The target is a DUF5666 domain-containing protein from Hyalangium minutum, possibly just one domain of it. The binder is a nanobody of 113 residues, and its site lies mostly on the target's strands.

Target sequence: MGPGSVVRQSAPNTEVFQGTLRALEGDRMRMVDANGYVYEFGVGQQTRIMGPEGESVSPQSLREGMPVRIVTQPGGTENEVVTLQAFNPVSASSQ

Starting nanobody: QVQLQESGGGLVQPGGSLRLSCAASGTILRFNVLGWYRQAPGKERELVASIKSIRNLIYAESVEGRFTISRDNVKNTLYLQMNSLKPEDTAMYYCRDESTGSWGQGTQVTVSS

Predicted complex (target, then binder):
Amino acid sequence: MGPGSVVRQSAPNTEVFQGTLRALEGDRMRMVDANGYVYEFGVGQQTRIMGPEGESVSPQSLREGMPVRIVTQPGGTENEVVTLQAFNPVSASSQ
Amino acid sequence: QVQLQESGGGLVQPGGSLRLSCAASGTILRFNVLGWYRQAPGKERELVASIKSIRNLIYAESVEGRFTISRDNVKNTLYLQMNSLKPEDTAMYYCRDESTGSWGQGTQVTVSS
């Protein structure tokens, strides 16, 4: 079974990924999807890092295990993360 | 007419390393999404690693931290560096150009004592 985390683009030429945060180190992040694939993305100074309500948060507030939604955008820095939104872990099953 | 040719497979002891190469003609790999897949006898072919850019990579969890996918745009070649190899990594390894759907013919990796 292949990667299952790529969702419909919400705008032309963007891609959206969903998974669980595994690491955020320097200019790189990793997440794991529900099918057991680990995604490694570059993050930059222009990356918007957000909490559950869309509020800006520091990268240092993010923890392994948080559900994340990642938006990437092609362009001069193709496939660079535009937004990283992290959510609070839930105790119930979620999708 | 896209042609992909894998090389670098072989027999290696557990804990060893191999570097697979996939040379391309008829396409320029720099602009394409590329992947390494593997198929063990009796199993379905599975994605091992994929590269969209140096900043957008995918790995199967079973190989994370041990395998590294990369691309050399000057040589038009895709690589898979495989470290800390395990018997479970024994398989035929295929490169694929995900953008065109083309497959290479494969190179055998066998991890056995």

Numbering runs sequentially along each chain, not by an antibody scheme. The site includes target strand residues E15, F17, R22, R30, G36 to G42, E78 and N79. The nanobody meets it with CDR2 and the framework residues L47, A60, E61 and E64.

Every structure and every effect on binding here is a model's plausible guess, computed rather than measured. Each mutant is built from, and compared with, the best design so far, called the incumbent. Replacements are always in the nanobody, and in CDR2 unless noted.

Problem: N56 rests against target F41 and N79. What does N56L do?

Solution: The mutant is superior by the score and becomes the incumbent. Leucine touches target F17 and F41, and nonpolar surface probably suits these rings better than an amide does. The gain comes despite three lost contacts: K52 with target N79, I54 with target R28, and R55 with target E80.

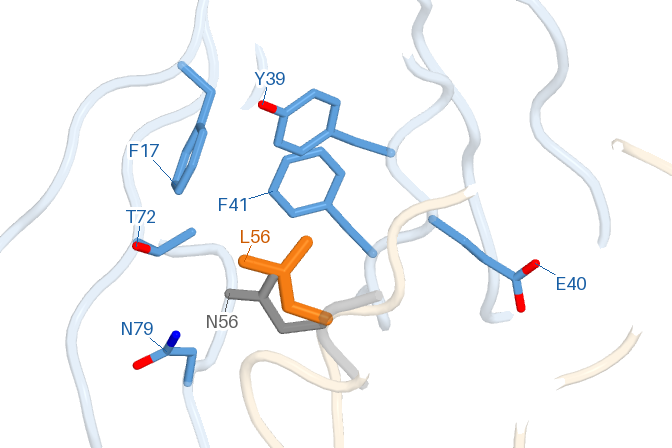
N56L near target F17, Y39 and F41, with the old side chain gray, the new one orange and target residues blue. The close-ups each come from a single predicted structure, whose polar contacts are dashed; some don't hold up in repeat predictions, and the text doesn't count them.

Problem: I54 touches target E78, and the backbone of Y59 hydrogen-bonds to that of target V38. How does I54P/Y59F fare?

Solution: It scores above the incumbent, and both replacements are carried forward. P54 has no lasting target contact, and F59 keeps the backbone bond. Proline may stiffen the loop, but the contacts do not explain the gain, and neither replacement can be credited alone.

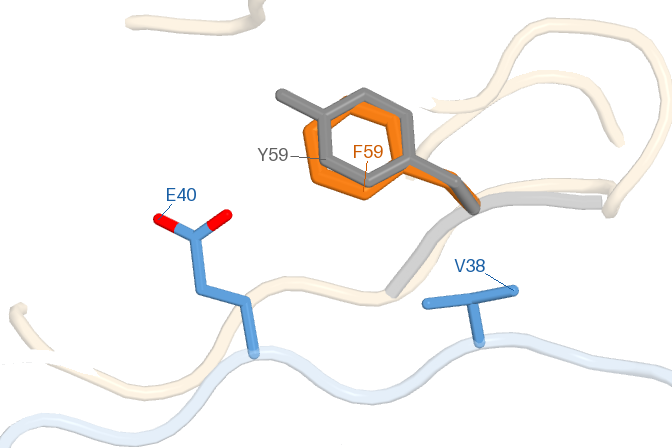
Y59F beside target V38 and E40.

Problem: S53 makes no consistent target contact, while L57 lies against target E40 and pairs with its backbone. What follows from S53N/L57Y?

Solution: The mutant scores about level, so the incumbent stays. N53 hydrogen-bonds to target N79, Y57 keeps both contacts with target E40, and R55 reaches target E78. A new hydrogen bond may only repay the cost of displacing water.

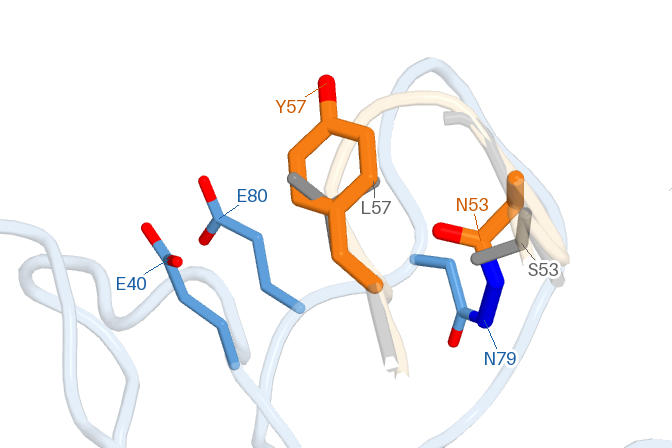
L57Y and S53N with target E40, N79 and E80.

Problem: L56 now contacts target F17, Y39 and F41, and L57 adjoins target E40. What is expected of L56T/L57Y?

Solution: It is expected neither to help nor to hurt, and is not kept. T56 touches only F41 of the three target rings, and Y57 retains just the backbone bond. R55 gains a backbone hydrogen bond to target R28, but brings two positive charges close together. These effects may cancel.

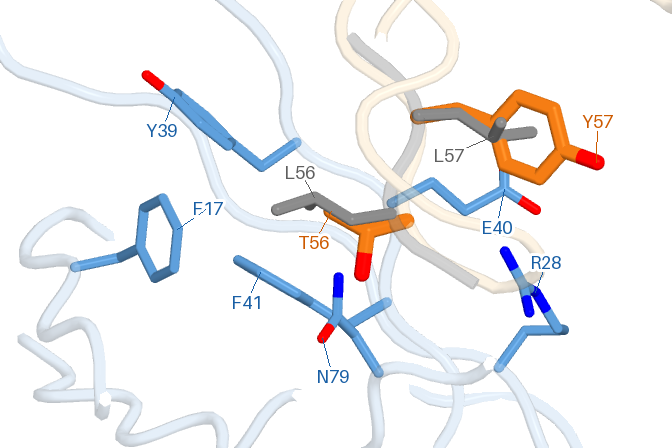
L56T and L57Y with target F17, R28, Y39, E40 and F41.

Problem: S53 is free of the target, L56 meets its three rings, L57 meets its E40, and I58 lies on its Y37 and Y39. How does S53D/L56M/L57K/I58R compare?

Solution: This mutant is inferior by the score. D53 finds no partner, M56 and R58 touch the same rings as their predecessors, and K57 keeps only the backbone bond. R55 loses its contacts with target G42. That loss, or a charge placed on the target tyrosines, may matter, but the four replacements cannot be separated.

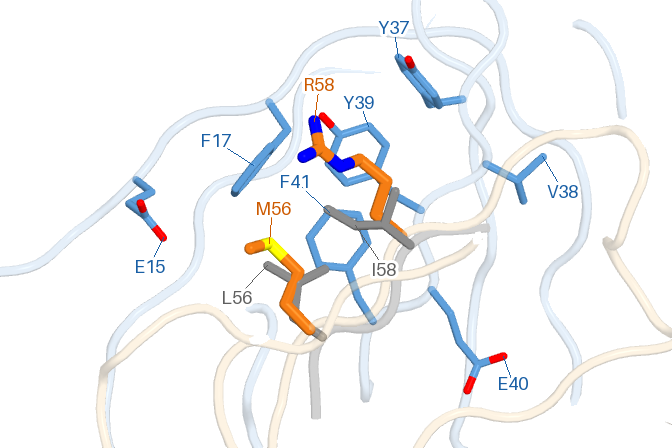
L56M and I58R among target F17, Y37, Y39 and F41.

Problem: With S53 unengaged and L57 against target E40, what does S53W/L57N bring?

Solution: The score is essentially unchanged, and the incumbent stands. W53 only grazes target G76. N57 keeps the backbone pairing and adds a hydrogen bond to target E40, while R55 again bonds to target R28 with like charges close by. Both replaced positions seem tolerant, probably because their side chains are little enclosed.

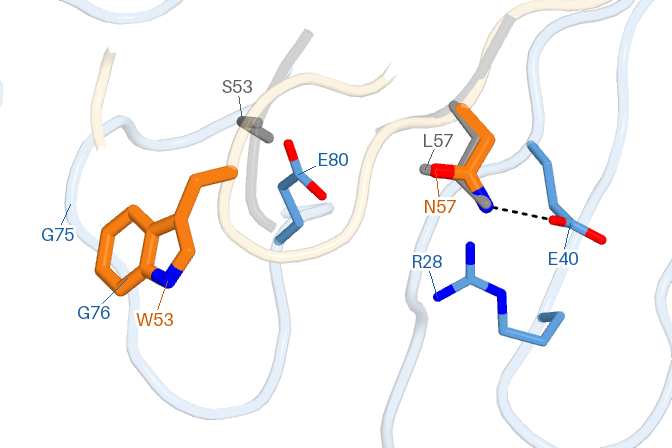
L57N and S53W with target R28, E40 and G76.

Problem: R55 forms a salt bridge with target D27 and a hydrogen bond to its backbone. It also lies against target G42 and pairs with that backbone. What happens with R55G?

Solution: The mutant roughly ties with the incumbent and is set aside. Glycine only brushes target R28, E40, F41 and G42. The arginine's contacts apparently add little overall, as is common for flexible surface salt bridges.

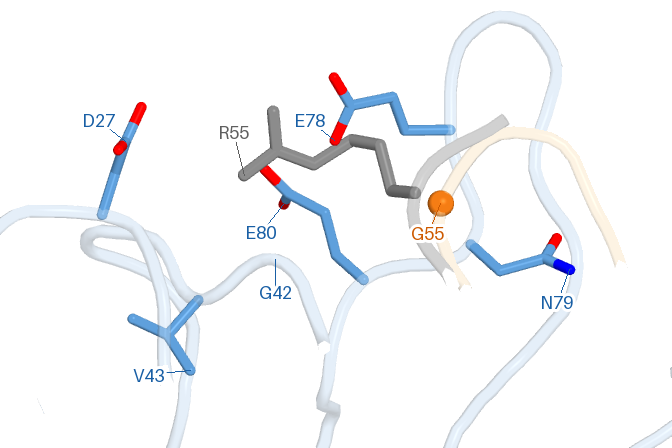
R55G near target D27, G42, E78 and N79.

Problem: L57 and F59 pair with the backbones of target E40 and V38, and L57 also leans on E40. How does L57I/F59Y score?

Solution: It scores below the incumbent. Both backbone bonds survive, but I57 no longer leans on target E40. Tyrosine and asparagine at 57 gave up that contact in level-scoring mutants, so it is a weak explanation. The restored hydroxyl at 59 or isoleucine's branching could be responsible.

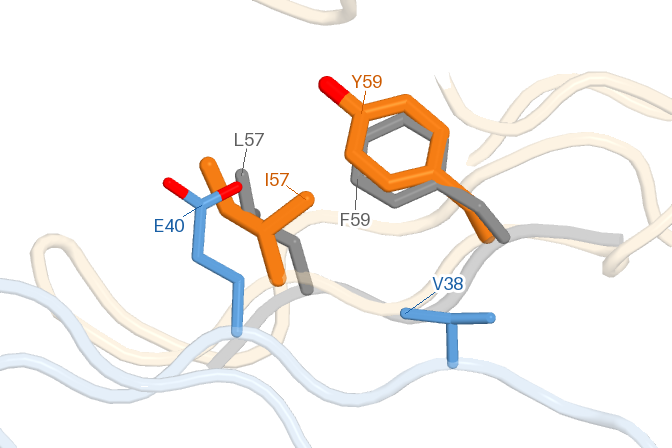
L57I and F59Y opposite target V38 and E40.

Problem: S53 has no regular partner on the target. What does S53N do alone?

Solution: No appreciable effect is expected, and serine stays. N53 also lacks a partner, so the bond to target N79 seen in S53N/L57Y appears not to be dependable.

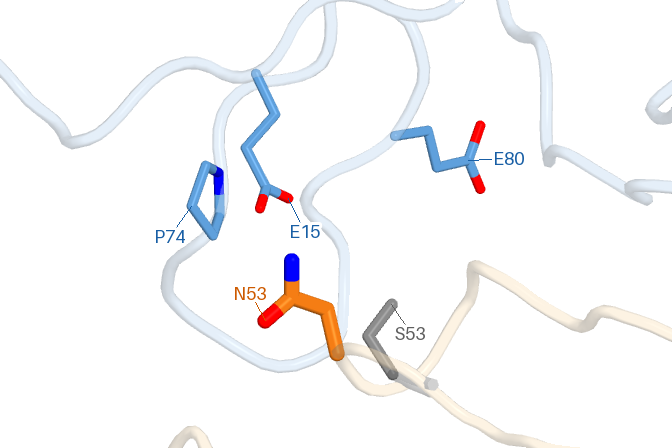
S53N near target E15, P74 and E80.

Problem: K52 touches target F17, L57 and F59 pair with target E40 and V38, and I58 covers target Y37 and Y39. What of K52I/L57G/I58Y/F59L?

Solution: It scores far below the incumbent, and the model cannot place it reliably, so no new contacts can be read. Glycine may loosen the paired strand, and tyrosine may crowd the target's rings, but both ideas are conjecture.

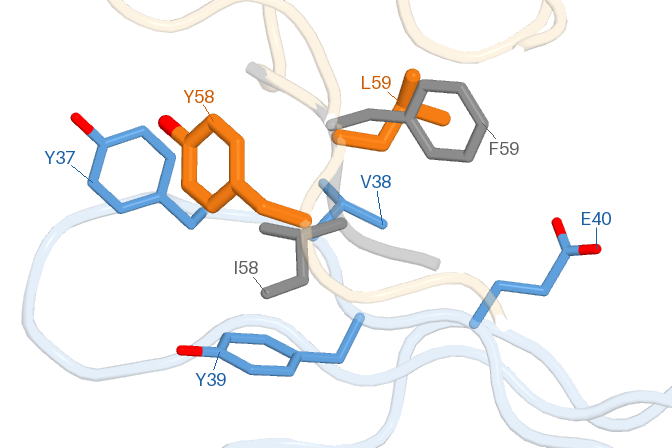
F59L and I58Y with target Y37 to E40, the mutant laid onto the earlier design's pose.

Problem: L57 meets target E40 through both packing and a backbone bond. What does L57Y do by itself?

Solution: The two designs are about equal by the score, and leucine remains. Y57 keeps only the backbone bond, suggesting that the main chain does most of the work here.

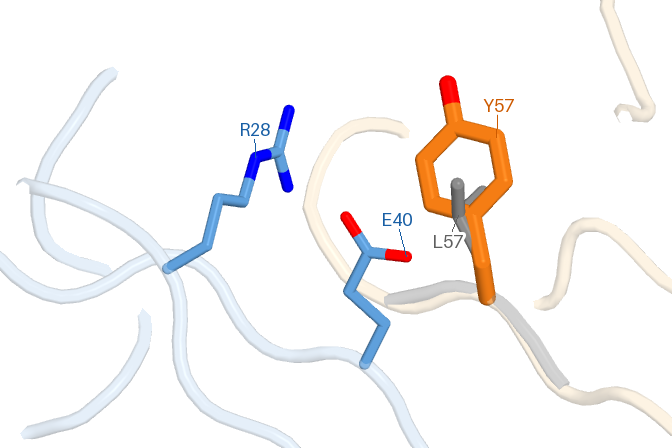
L57Y beside target R28 and E40.

Problem: K52 rests on target F17, and F59 pairs with target V38. How does K52R/F59M compare?

Solution: It comes out about even and is not adopted. R52 trades the ring contact for a salt bridge with target E15, and M59 preserves the backbone bond. Framework L47 gains contact with target P3 and a backbone hydrogen bond to target Y37. An aromatic ring at 59 seems dispensable, at least in this combination.

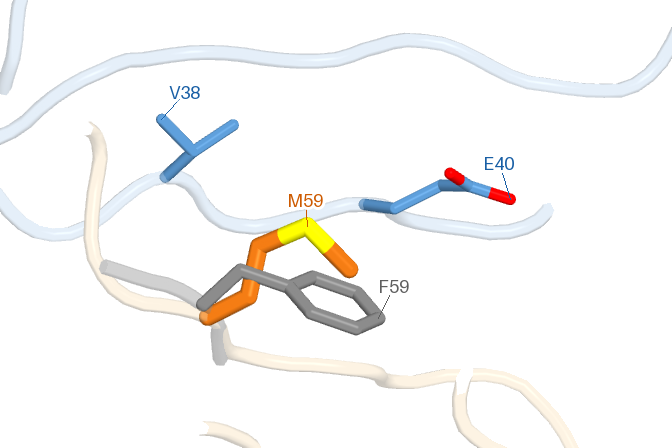
F59M next to target V38 and E40.

Problem: R55 engages target D27 and G42, L56 the target's three rings, L57 its E40, and I58 its Y37 and Y39. What is predicted for R55S/L56K/L57H/I58W?

Solution: It is expected to hurt greatly, and no trustworthy binding arrangement emerges. Lysine would put a charge among aromatic rings, and tryptophan may be too bulky at 58, though no single cause is established.

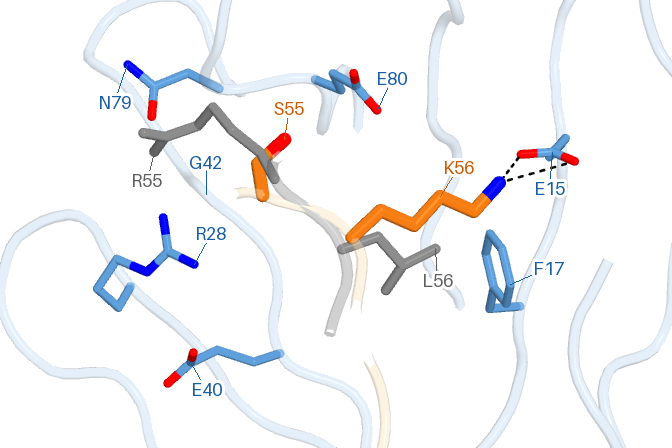
R55S and L56K with target E15, F17, R28, E40 and G42.

Problem: R55 bonds to target D27 and G42. What does R55S do alone?

Solution: The score hardly moves, and the incumbent is retained. Serine keeps the backbone bond to target G42 and loses the rest. The salt bridge again looks expendable, and R55S alone does not account for the previous mutant's large drop.

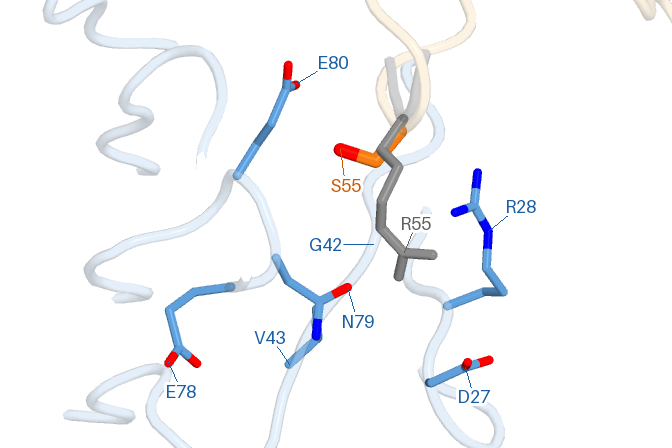
R55S near target D27, R28 and G42.

Problem: R55 contacts target D27 and G42, L56 target F17, Y39 and F41, and L57 target E40. S99, in CDR3, has no persistent target contact. How does R55G/L56T/L57Y/S99N fare?

Solution: It is superior by the score, and all four replacements enter the new incumbent. G55 lightly touches target R28, E40 to G42, E78 and N79. T56 meets target F17 and F41, Y57 keeps the backbone bond, and N99 stays clear of the target. S53 gains a hydrogen bond to target E15, and P54 a backbone pairing with target N79.

R55G and L56T/L57Y were each neutral earlier. Together, the smaller residues at 55 and 56 may let the loop settle closer, although a contribution from S99N cannot be excluded.

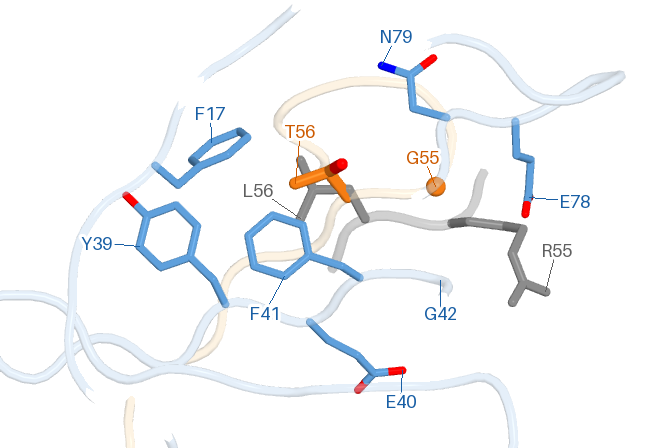
R55G and L56T with target F17, F41, G42, E78 and N79.

Problem: G55 skims target R28, E40 to G42, E78 and N79. What does G55P do?

Solution: The mutant is far inferior by the score. Proline only brushes target T77, E78 and N79. K52 leaves target F17, and S53 loses hydrogen bonds to target E15 and N79. Proline restricts the backbone and has no amide hydrogen, so next to P54 it probably forces an unsuitable turn.

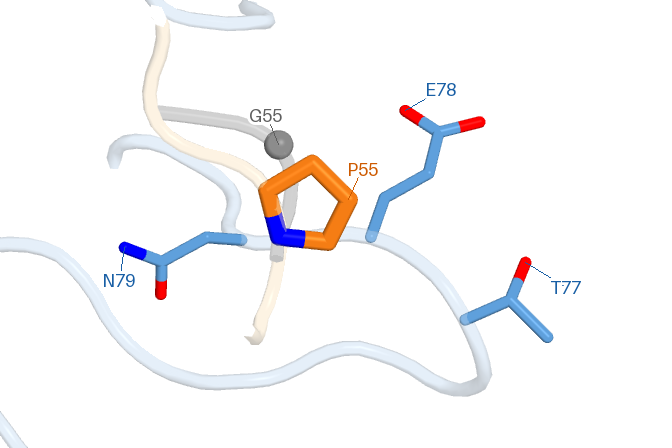
G55P beside target T77, E78 and N79.

Problem: T56 touches target F17 and F41, I58 touches target Y37 and Y39, and Y57 and F59 pair with the target's backbone. What comes of T56M/Y57M/I58V/F59M?

Solution: It scores far below the incumbent. The four positions keep their partners and V58 adds target P12, but the nanobody shifts. Backbone hydrogen bonds appear from L47, P54 and G55 to target Y37, R28 and G42, respectively. Meanwhile K52 loses target F17, S53 loses target E15, and P54 loses target N79. The new bonds apparently do not make up for the disturbed loop, and no one replacement can be blamed.

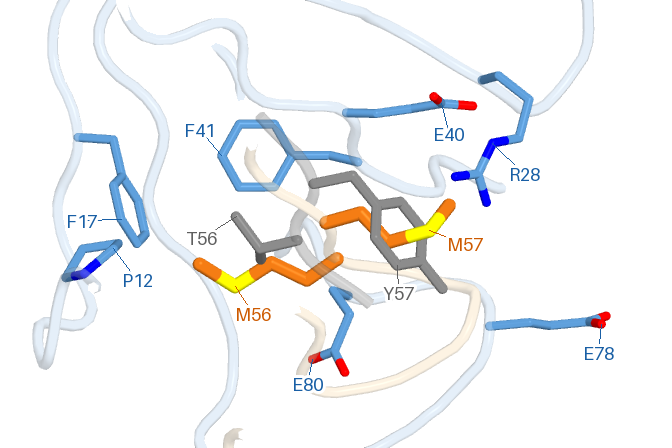
T56M and Y57M with target F17, R28, E40 and F41.

Problem: I58 lies across target Y37 and Y39. What is the effect of I58T?

Solution: It is expected to hurt substantially. Threonine touches target Y39 but not Y37, and K52 loses target F17. Threonine branches as isoleucine does but is shorter and polar, so the likely cause is poorer hydrophobic cover of the two tyrosines.

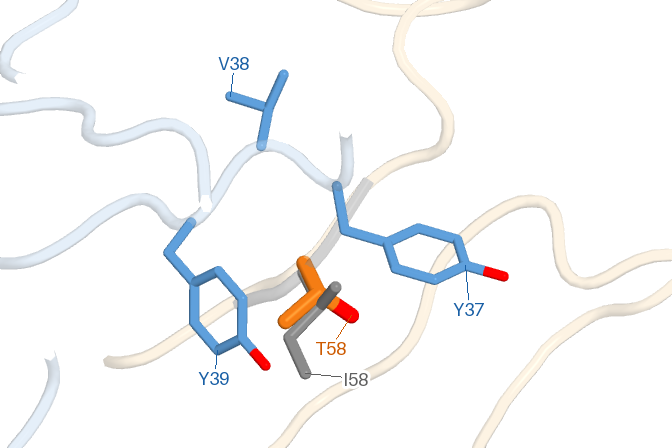
I58T against target Y37, V38 and Y39.

Problem: G55 makes only glancing contacts around target G42 and N79. How does G55N compare?

Solution: It scores below the incumbent. N55 hydrogen-bonds to the backbones of target G42 and E78 and rests against target E78 and E80. However, S53 loses target E15, P54 loses target N79, and T56 loses target F17. Arginine, serine and glycine were interchangeable in the earlier loop, so the preference for glycine probably belongs to this later arrangement.

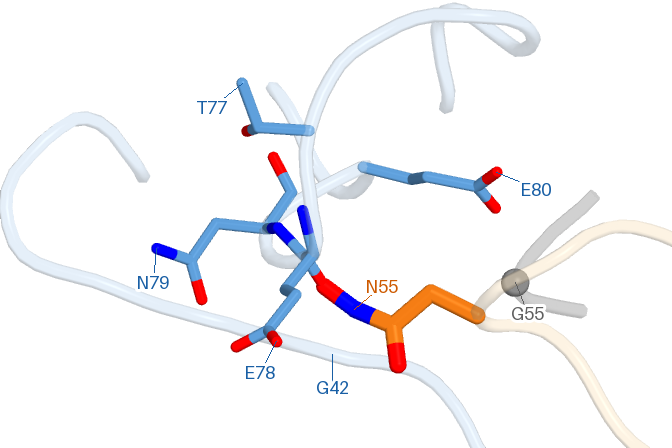
G55N among target G42, E78, N79 and E80.

The best design overall carries I54P/R55G/N56T/L57Y/Y59F/S99N relative to the start. It scores far above the starting nanobody, and its interface is predicted with confidence.

Final nanobody: QVQLQESGGGLVQPGGSLRLSCAASGTILRFNVLGWYRQAPGKERELVASIKSPGTYIFAESVEGRFTISRDNVKNTLYLQMNSLKPEDTAMYYCRDENTGSWGQGTQVTVSS

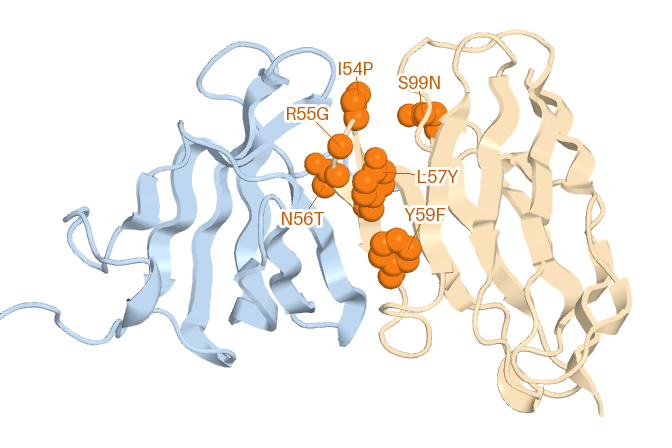
The whole final complex, with the target pale blue, the binder pale orange and side chains that differ from the start as orange spheres.

The predictions favor a binder that pairs its backbone with the target's strand, through binder positions 57 and 59 opposite target E40 and V38. Several side chains are tolerated there, with tyrosine at 57 and phenylalanine at 59 in the best design. The target's aromatic rings call for nonpolar surface: isoleucine at binder 58 over target Y37 and Y39, and leucine or, in the final loop, threonine at binder 56 against target F17 and F41.

The favored loop has P54 and G55, with P54 pairing with target N79, S53 bonding to target E15 and N79, and K52 reaching target E15 and F17. Framework L47 rests on target Y37, while E61 forms a salt bridge with target R22, and E64 with target R22 and R30, though none of these three was varied.

The predictions argue against threonine at 58, against proline or asparagine at 55 in the final loop, and against wholesale changes that include 58. Extra polar contacts are not expected to help if they cost the loop its fit.